The target was a DUF218 domain-containing protein from Vibrio.

Target sequence: MNKREIESITQVVFPTHQDEFQHAEVLVVLGSYKATQYKMPTAVRLYKEKKVSKLLLSGGNLAIDQKPEFESMKEYALDNGVPDSDIILERHAKNTVENAQYSSEIIVESEIAKRSVAILTTAFHIKRAKYLFKMLYLNIWNFTVTL

Starting binder: MKKDSTAKELLENLPELLQIVEDFSDLLERKPEYDEESFQKVIKELDKKYGLSDNVKKILYNGFKKQPFKPQIYKLN

Computed backbone of the complex, before any changes:
């Protein structure tokens, strides 16, 4: 491949574009080893700016502090002024597919019909996360609503 | 992906490429420093697992240079 082709695929895999939005009801934060360093400051900032109403903290793998990802992220959120009533936990996900599946089930199965959802992750995972959430969330929603 | 693939072939196999990228990110995040030494160690491990082509290694290096742990937001709906 030539230099232009390499850069083109780089932009597909590592997009530099972020979505602009005024508000989301739920921000899903995808857990990772250092999520409290790379993700949680942004999640709390968006909450305090009233751009998101609730944080859904997703992930069951061990984080750098040797706690489950959801627990490390929750402690950060509580310590930084997000009340427990605005925190939703997804405790079990071991990979991005499970993050998307379990978080989507939690969101769809709540009785609040008007859900705008945003996903917080990193550039390495954003392309895969978009695909999985778009596919799994829509499928779960259609199945639940039509039953 | 051992063989150097065309741009078309990589895009047709995007799910496989994205799995490699996910593994790359997870391994790199666990390194104590974000530096060239850590990048090379991660590439060696992934090469053993997947048989990385030179084109894929160049793509991963471009991502490494872009500071891949910056937060990104996707609005689902």
């Amino acid at each position: 491949m030539n230099k232009r082709e390499i850069e083109s695929i780089t932009q597909v895999v590592f997009p530099t574009h972020q979505d602009e939005f005024q508000h989301a009801e739920v921000l899903v934060v995808l857990g990772s080893y250092k999520a409290t360093q790379y993700k949680m400051p942004t999640a709390v900032r968006l909450y305090k700016e009233k751009k998101v109403s609730k944080l859904l903290l997703s992930g069951g793998n061990l984080a750098i502090d040797q706690k489950p990802e959801f627990e490390s992220m929750k402690e950060y959120a509580l310590d930084n002024g997000v009340p427990d009533s605005d925190i939703i936990l997804e405790r079990h996900a071991k990979n991005t597919v499970e993050n998307a599946q379990y978080s989507s089930e939690i969101i769809v199965e709540s009785e609040i019909a008007k859900r705008s959802v945003a996903i917080l992750t990193t550039a390495f995972h954003i392309k895969r996360a978009k695909y999985l959430f778009k596919m799994l969330y829509l499928n779960i929603w259609n199945f639940t609503v039509t039953l | 992906m051992k063989k150097d693939s065309t741009a078309k072939e990589l895009l047709e196999n995007l799910p496989e490429l994205l799995q490699i990228v996910e593994d790359f990110s997870d391994l790199l995040e666990r390194k104590p420093e974000y530096d060239e030494e850590s990048f090379q160690k991660v590439i060696k491990e992934l090469d053993k697992k997947y048989g990385l082509s030179d084109n894929v290694k160049k793509i991963l290096y471009n991502g490494f240079k872009k500071q891949p742990f910056k937060p990104q937001i996707y609005k689902l709906n």

All structures and outcomes below were computed predictions, not measurements.

## Trial 1: position 66

With p.Lys66Arg, the binder was predicted to bind as well as the starting design, which remained the reference. In helix 4, lysine had rested against target Thr10. Arginine added a salt bridge to Glu7 and hydrogen bonds to Gln11 and the Phe14 backbone, perhaps offset by the cost of shedding water.

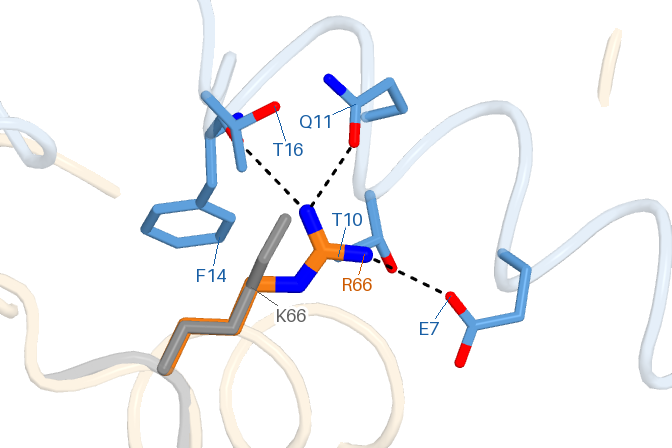
The p.Lys66Arg change (old side chain gray, new orange) beside target Glu7, Thr10, Gln11 and Phe14 (blue). In every panel, a dashed line is a polar contact in that particular model; only those that persist from model to model count as bonds in the text.

## Trial 2: position 64

The change p.Phe64Leu left the modelled interaction undisturbed and was not kept. Both side chains only grazed target Phe124 from helix 4, so the aromatic ring probably contributed little.

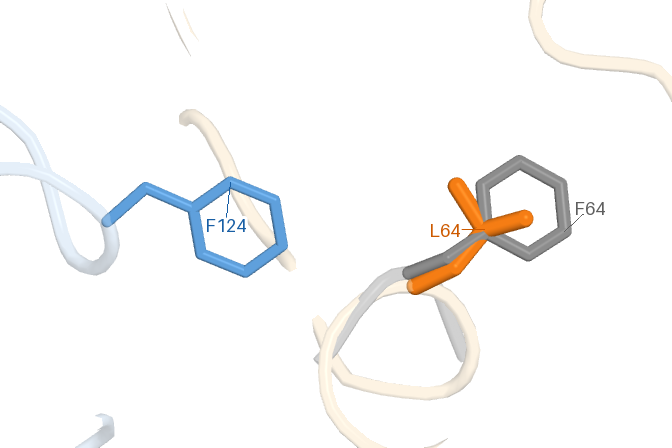
The p.Phe64Leu change beside target Phe124.

## Trial 3: position 72

Carrying p.Gln72Lys, the binder was expected to attach with equal firmness, and the reference stood. This loop residue kept its backbone pairing with target Thr121 and its contacts with Thr122, Ala123 and Ile126. A new hydrogen bond to the Thr16 backbone brought no evident benefit.

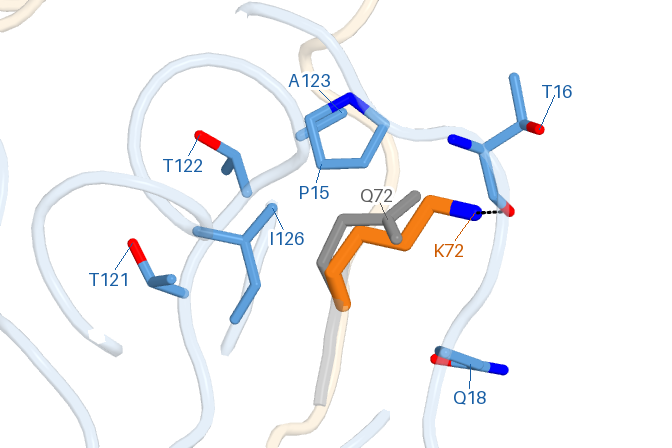
The p.Gln72Lys change among target Thr16, Thr121, Ala123 and Ile126.

## Trial 4: position 25

Versus the reference, p.Ser25Gly bound better in the prediction and was carried forward. Serine in helix 2 had pressed against target Phe124, whereas glycine hardly reached it. Glycine usually destabilizes a helix, so the gain suggested that removing the side chain relieved crowding.

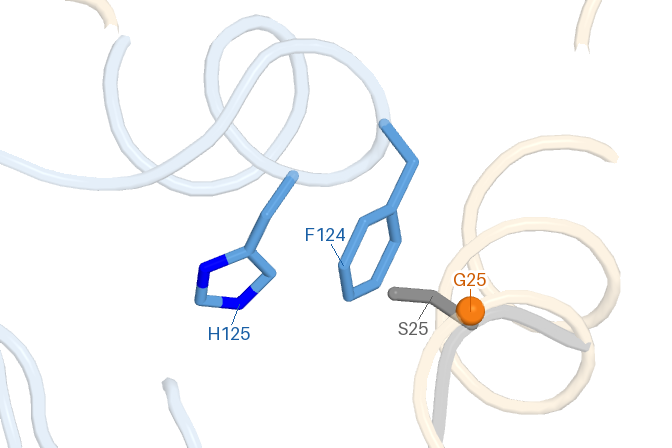
The p.Ser25Gly change beside target Phe124 and His125.

## Trial 5: position 22

When p.Glu22Asp was made, predicted binding stayed about level, and the change was set aside. The shorter acid in helix 2 lost the hydrogen bond to target Thr96 but retained the Arg128 salt bridge and contact with His125. Charge seemed to matter more than reach.

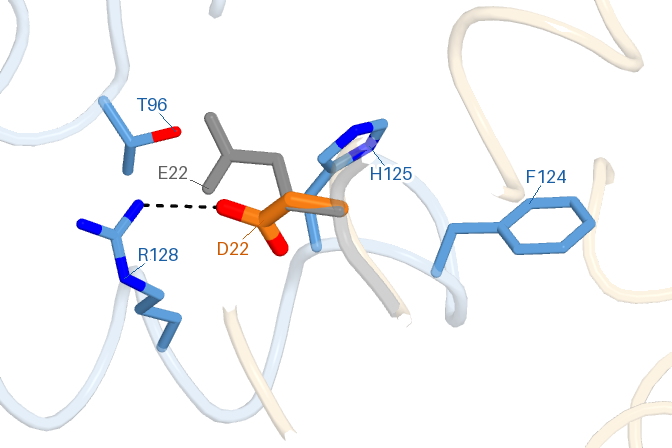
The p.Glu22Asp change near target Thr96, His125 and Arg128.

## Trial 6: positions 19, 26 and 66

Due to p.Gln19Glu, p.Asp26Pro and p.Lys66Leu, the computed interaction was undermined, and the set was dropped. Binder residue 19 lost its faint contact with target Arg128. Leucine could not form the salt bridge to target Glu7 that lysine made in the current reference. Proline leaned on target Phe124 but may have strained helix 2. No single change could be blamed.

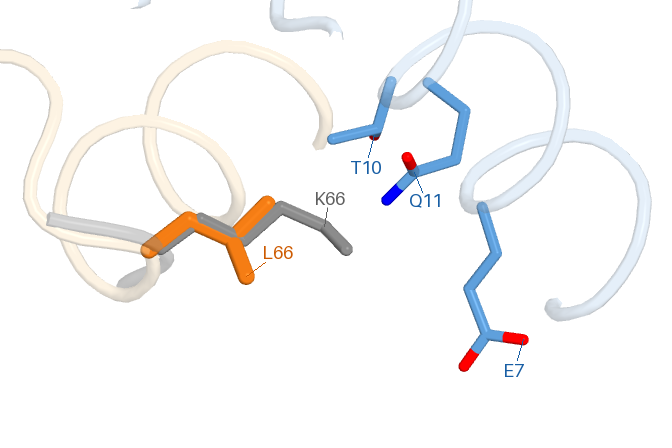
The p.Lys66Leu change near target Glu7, Thr10 and Gln11.

## Trial 7: positions 62, 72 and 75

Carrying p.Asn62Ser, p.Gln72Asn and p.Lys75Tyr, the binder was predicted to attach more firmly and became the reference. Serine preserved helix 4's hydrogen bond to target Thr10. Asparagine at 72 gave up contact with target Thr122 and Ala123 but met Gln18 and hydrogen-bonded to the Pro15 and His17 backbones. Tyrosine, in the binder's strand, stayed against target Asp19 and Phe21 while losing Ala24. The asparagine's new bonds were a plausible source of the gain, but it was not tested alone.

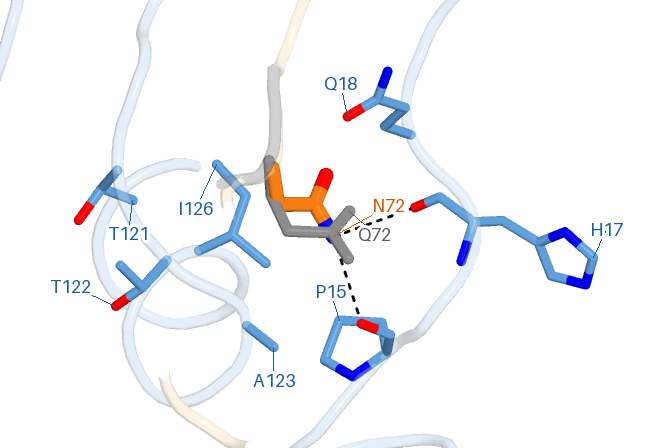
The p.Gln72Asn change among target Pro15, His17, Gln18 and Thr121.

## Trial 8: position 25

Against the reference, p.Gly25Glu bound far worse in the model and was discarded. Glutamate hydrogen-bonded to target Thr122 and touched Phe124 and His125, which glycine had not engaged closely. However, binder Val21 lost contact with Phe124, and binder Pro68 lost its backbone bond to it. A side chain here apparently displaced more valuable contacts.

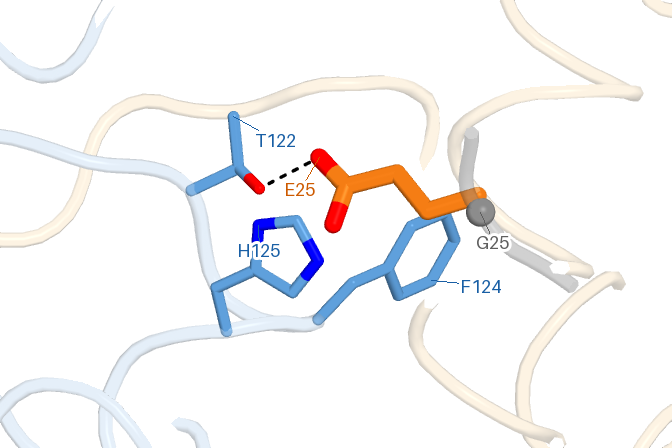
The p.Gly25Glu change beside target Thr122, Phe124 and His125.

## Trial 9: position 75

With p.Tyr75Phe, the binder was expected to bind equally well, so tyrosine stayed. Phenylalanine maintained the contacts with target Asp19 and Phe21 and added Ala24 and Ser116. The hydroxyl appeared dispensable.

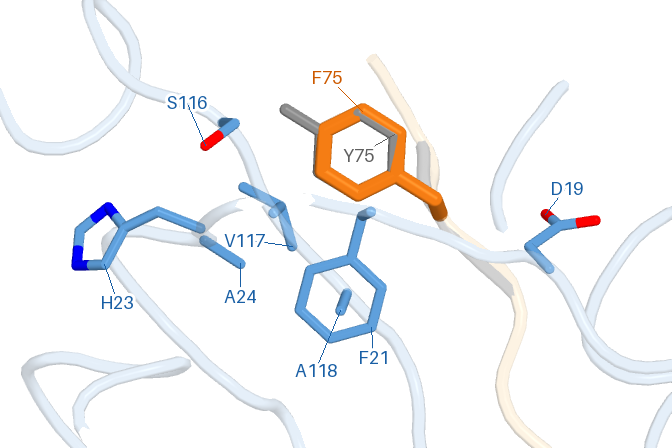
The p.Tyr75Phe change among target Asp19, Phe21, Ala24 and Ser116.

## Trial 10: position 75

The change p.Tyr75Trp left the predicted interaction about as strong and was not adopted. Tryptophan also lay against target Asp19 and Phe21, extending to Ser116 and Ala118. All the residues tried here made a backbone bond to Asp19, which may have mattered more than ring size.

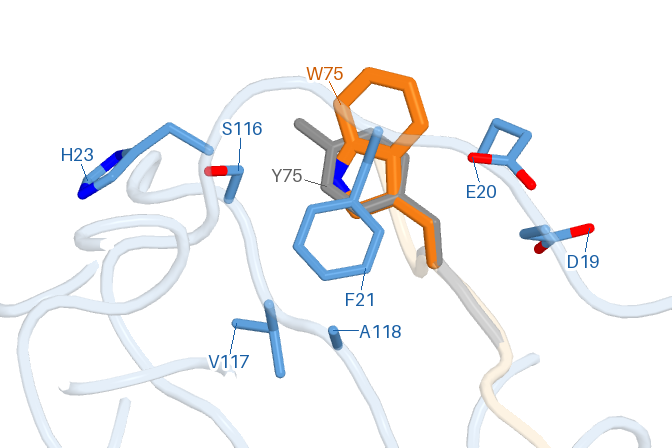
The p.Tyr75Trp change among target Asp19, Phe21, Ser116 and Ala118.

## Trial 11: positions 22, 62 and 71

Carrying p.Glu22Pro, p.Ser62Leu and p.Pro71Tyr, the binder attached far less firmly in the prediction, and the reference stood. Proline at 22 removed the salt bridge to target Arg128 and the Thr96 hydrogen bond, and could have distorted helix 2. Leucine touched target Thr10 but could not hydrogen-bond through its side chain. Tyrosine gave up the loop's contact with target Thr42, only skimming Gln18 and Thr121. These effects could not be separated.

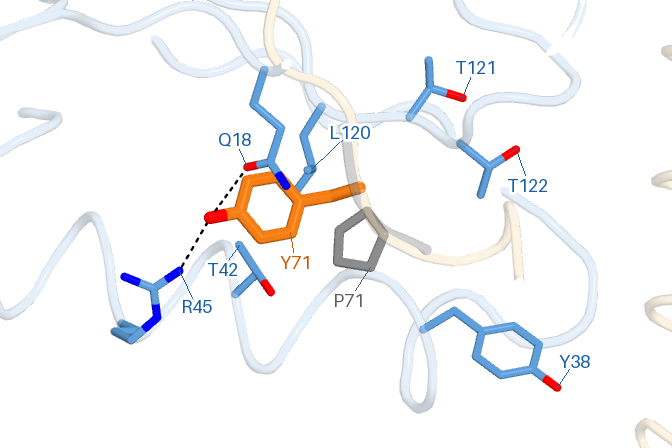
The p.Pro71Tyr change near target Gln18, Thr42 and Thr121.

## Trial 12: positions 7, 25 and 55

Versus the reference, p.Ala7Leu, p.Gly25Leu and p.Asn55Gly gave far worse predicted binding and were dropped. Leucine in helix 1 added target Glu5 to the Ile9 contact, while glycine in helix 4 lost the hydrogen bond to the target's Met1 backbone. Leucine at 25 met target Phe14 and Phe124, and binder Glu22 lost its bond to target Thr96. Crowding at 25 would fit trial 8, though the other changes could have contributed.

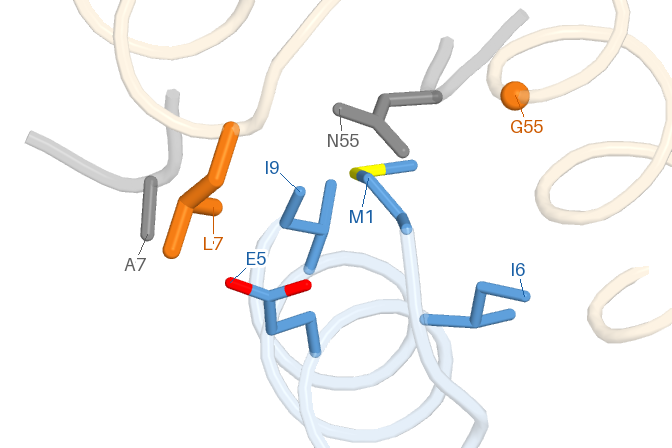
The p.Ala7Leu and p.Asn55Gly changes near target Met1, Glu5 and Ile9.

## Trial 13: position 59

When p.Ile59Val was made, computed binding held steady, and isoleucine was retained. Both residues nestled against target Ile6 and Ile9 from helix 4, so a slightly smaller hydrophobic group seemed sufficient.

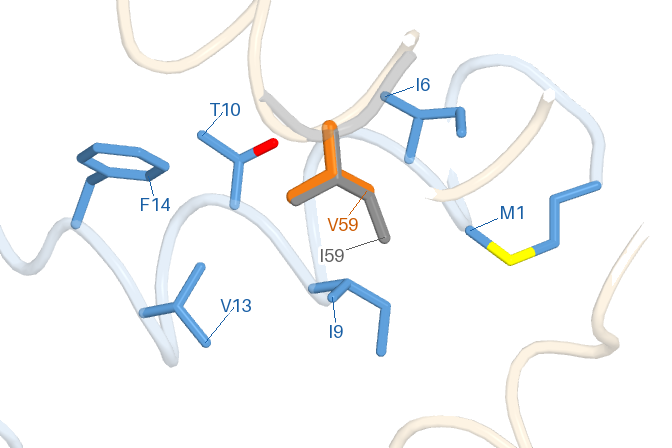
The p.Ile59Val change beside target Ile6 and Ile9.

## Trial 14: positions 5, 21 and 59

Due to p.Ser5Ala, p.Val21Ala and p.Ile59Asn, the modelled interaction weakened, and none was kept. Binder residue 5, in a loop, lost a marginal contact with target Met1. Alanine at 21 in helix 2 still reached target Phe14 but no longer Val13 or Phe124. Asparagine lost target Ile6 and gained hydrogen bonds to Thr10. Together, the changes probably sacrificed more hydrophobic contact than those bonds repaid.

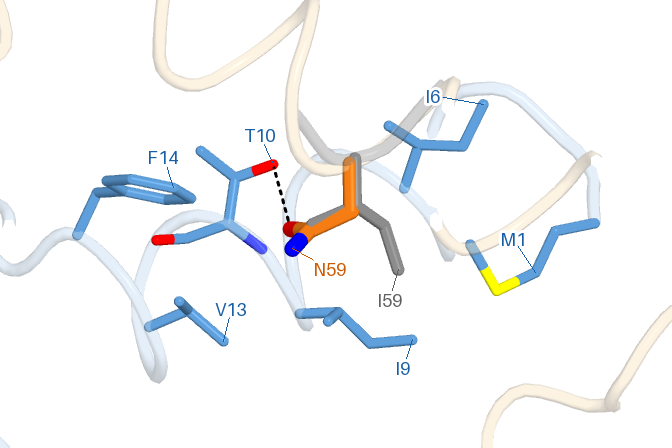
The p.Ile59Asn change near target Ile6, Ile9 and Thr10.

## Trial 15: positions 14, 30 and 68

Carrying p.Leu14Asp, p.Arg30Met and p.Pro68Phe, the binder was expected to attach far less firmly and was discarded. In helix 2, aspartate lost leucine's hydrophobic contact with target Val12, while methionine preserved arginine's contact with target Tyr33. Phenylalanine touched target Phe14, Ala123 and Phe124, but the binder loop's backbone bonds to the latter two disappeared. Proline may have shaped that loop for pairing, although either loss could have explained the decline.

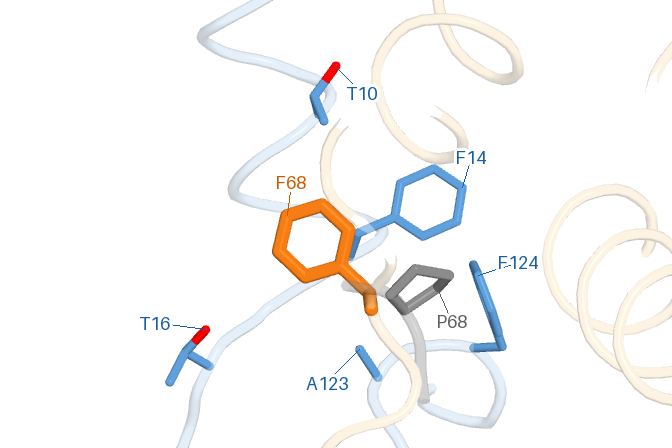
The p.Pro68Phe change among target Phe14, Ala123 and Phe124.

## Trial 16: position 30

Compared with the reference, p.Arg30Tyr bound equally well in the model and was not kept. Tyrosine lay against target Tyr33 as arginine had, suggesting that this contact needed no positive charge.

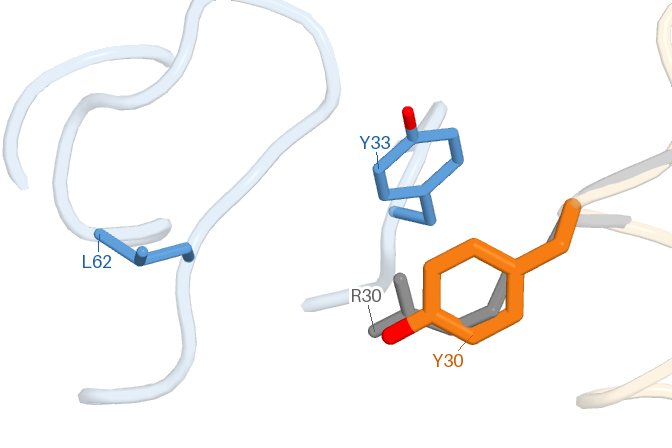
The p.Arg30Tyr change near target Tyr33 and Leu62.

## Trial 17: positions 29, 71 and 76

With p.Glu29Phe, p.Pro71Lys and p.Leu76Trp, the binder was predicted to bind far worse, and the reference stood. Phenylalanine in helix 2 lacked glutamate's side-chain hydrogen bonds to target Ser32 and the Tyr33 and Lys34 backbones. Lysine traded target Thr42 for Tyr38 and Leu120, while nearby binder Pro68 lost its backbone bonds to target Ala123 and Phe124. Tryptophan, just past the strand, kept target Val117 and Tyr137 and added Lys134. The lost hydrogen bonds were a likely cause, but no change was isolated.

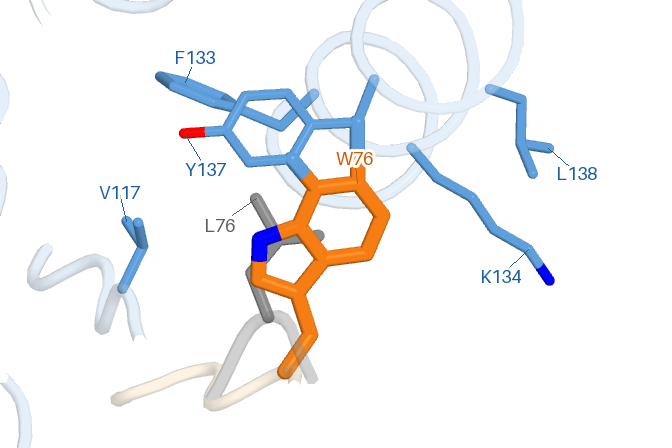
The p.Leu76Trp change among target Val117, Lys134 and Tyr137.

## Trial 18: position 63

Due to p.Gly63Glu, the predicted interaction was undermined, and glycine stayed. Glycine in helix 4 had only brushed target Thr10 and Phe14. Glutamate pressed against target Phe14 and Phe124, and binder Ser62 lost its hydrogen bond to Thr10. A bulky, charged group probably suited this aromatic patch poorly.

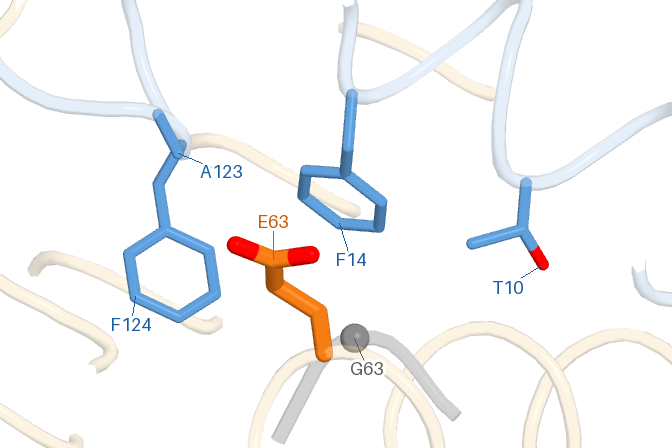
The p.Gly63Glu change near target Thr10, Phe14 and Phe124.

## The best design and what the target favored

The best design came from trial 7 and carried p.Ser25Gly, p.Asn62Ser, p.Gln72Asn and p.Lys75Tyr. It was predicted to bind far better than the starting design, with a confidently modelled interface.

Final binder: MKKDSTAKELLENLPELLQIVEDFGDLLERKPEYDEESFQKVIKELDKKYGLSDNVKKILYSGFKKQPFKPNIYYLN

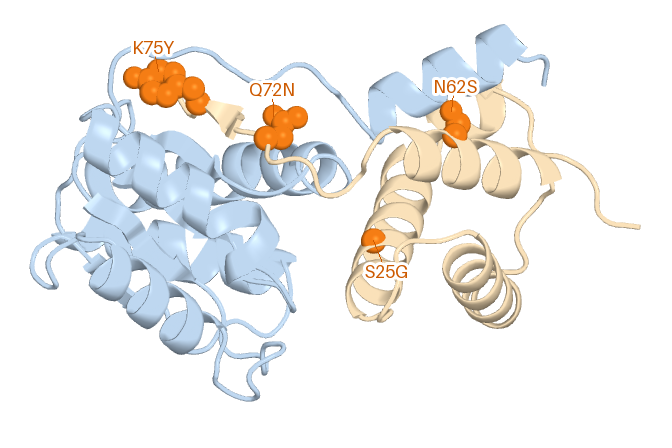
The final complex, with the target pale blue, the binder pale orange and side chains differing from the start as orange spheres.

The predictions favored hydrophobic side chains at binder positions 14, 18, 21 and 59, covering target Ile6, Ile9, Val12, Val13, Phe14 and Phe124. Around this patch, the favored design placed an acid at 22 against target Arg128, glutamate at 29 by target Ser32 to Lys34, and a small hydrogen-bonding residue at 62 by target Thr10.

Binder residues 68 to 76 paired through their backbone with target Asp19, Val117, Ile119, Thr121, Ala123 and Phe124. The best design had prolines at 68 and 71 and asparagine at 72, while any of the aromatics tried served at 75. Support for most of these side chains came from contacts and combined changes rather than isolated tests.

The clearest single-change evidence favored glycine at binder positions 25 and 63, near target Phe124 and Phe14, where added contacts accompanied weaker predicted binding. The predictions argued against bulk or charge at those positions and, less directly, against new prolines in helix 2, polar residues in the hydrophobic patch, and changes that disrupted the backbone pairing.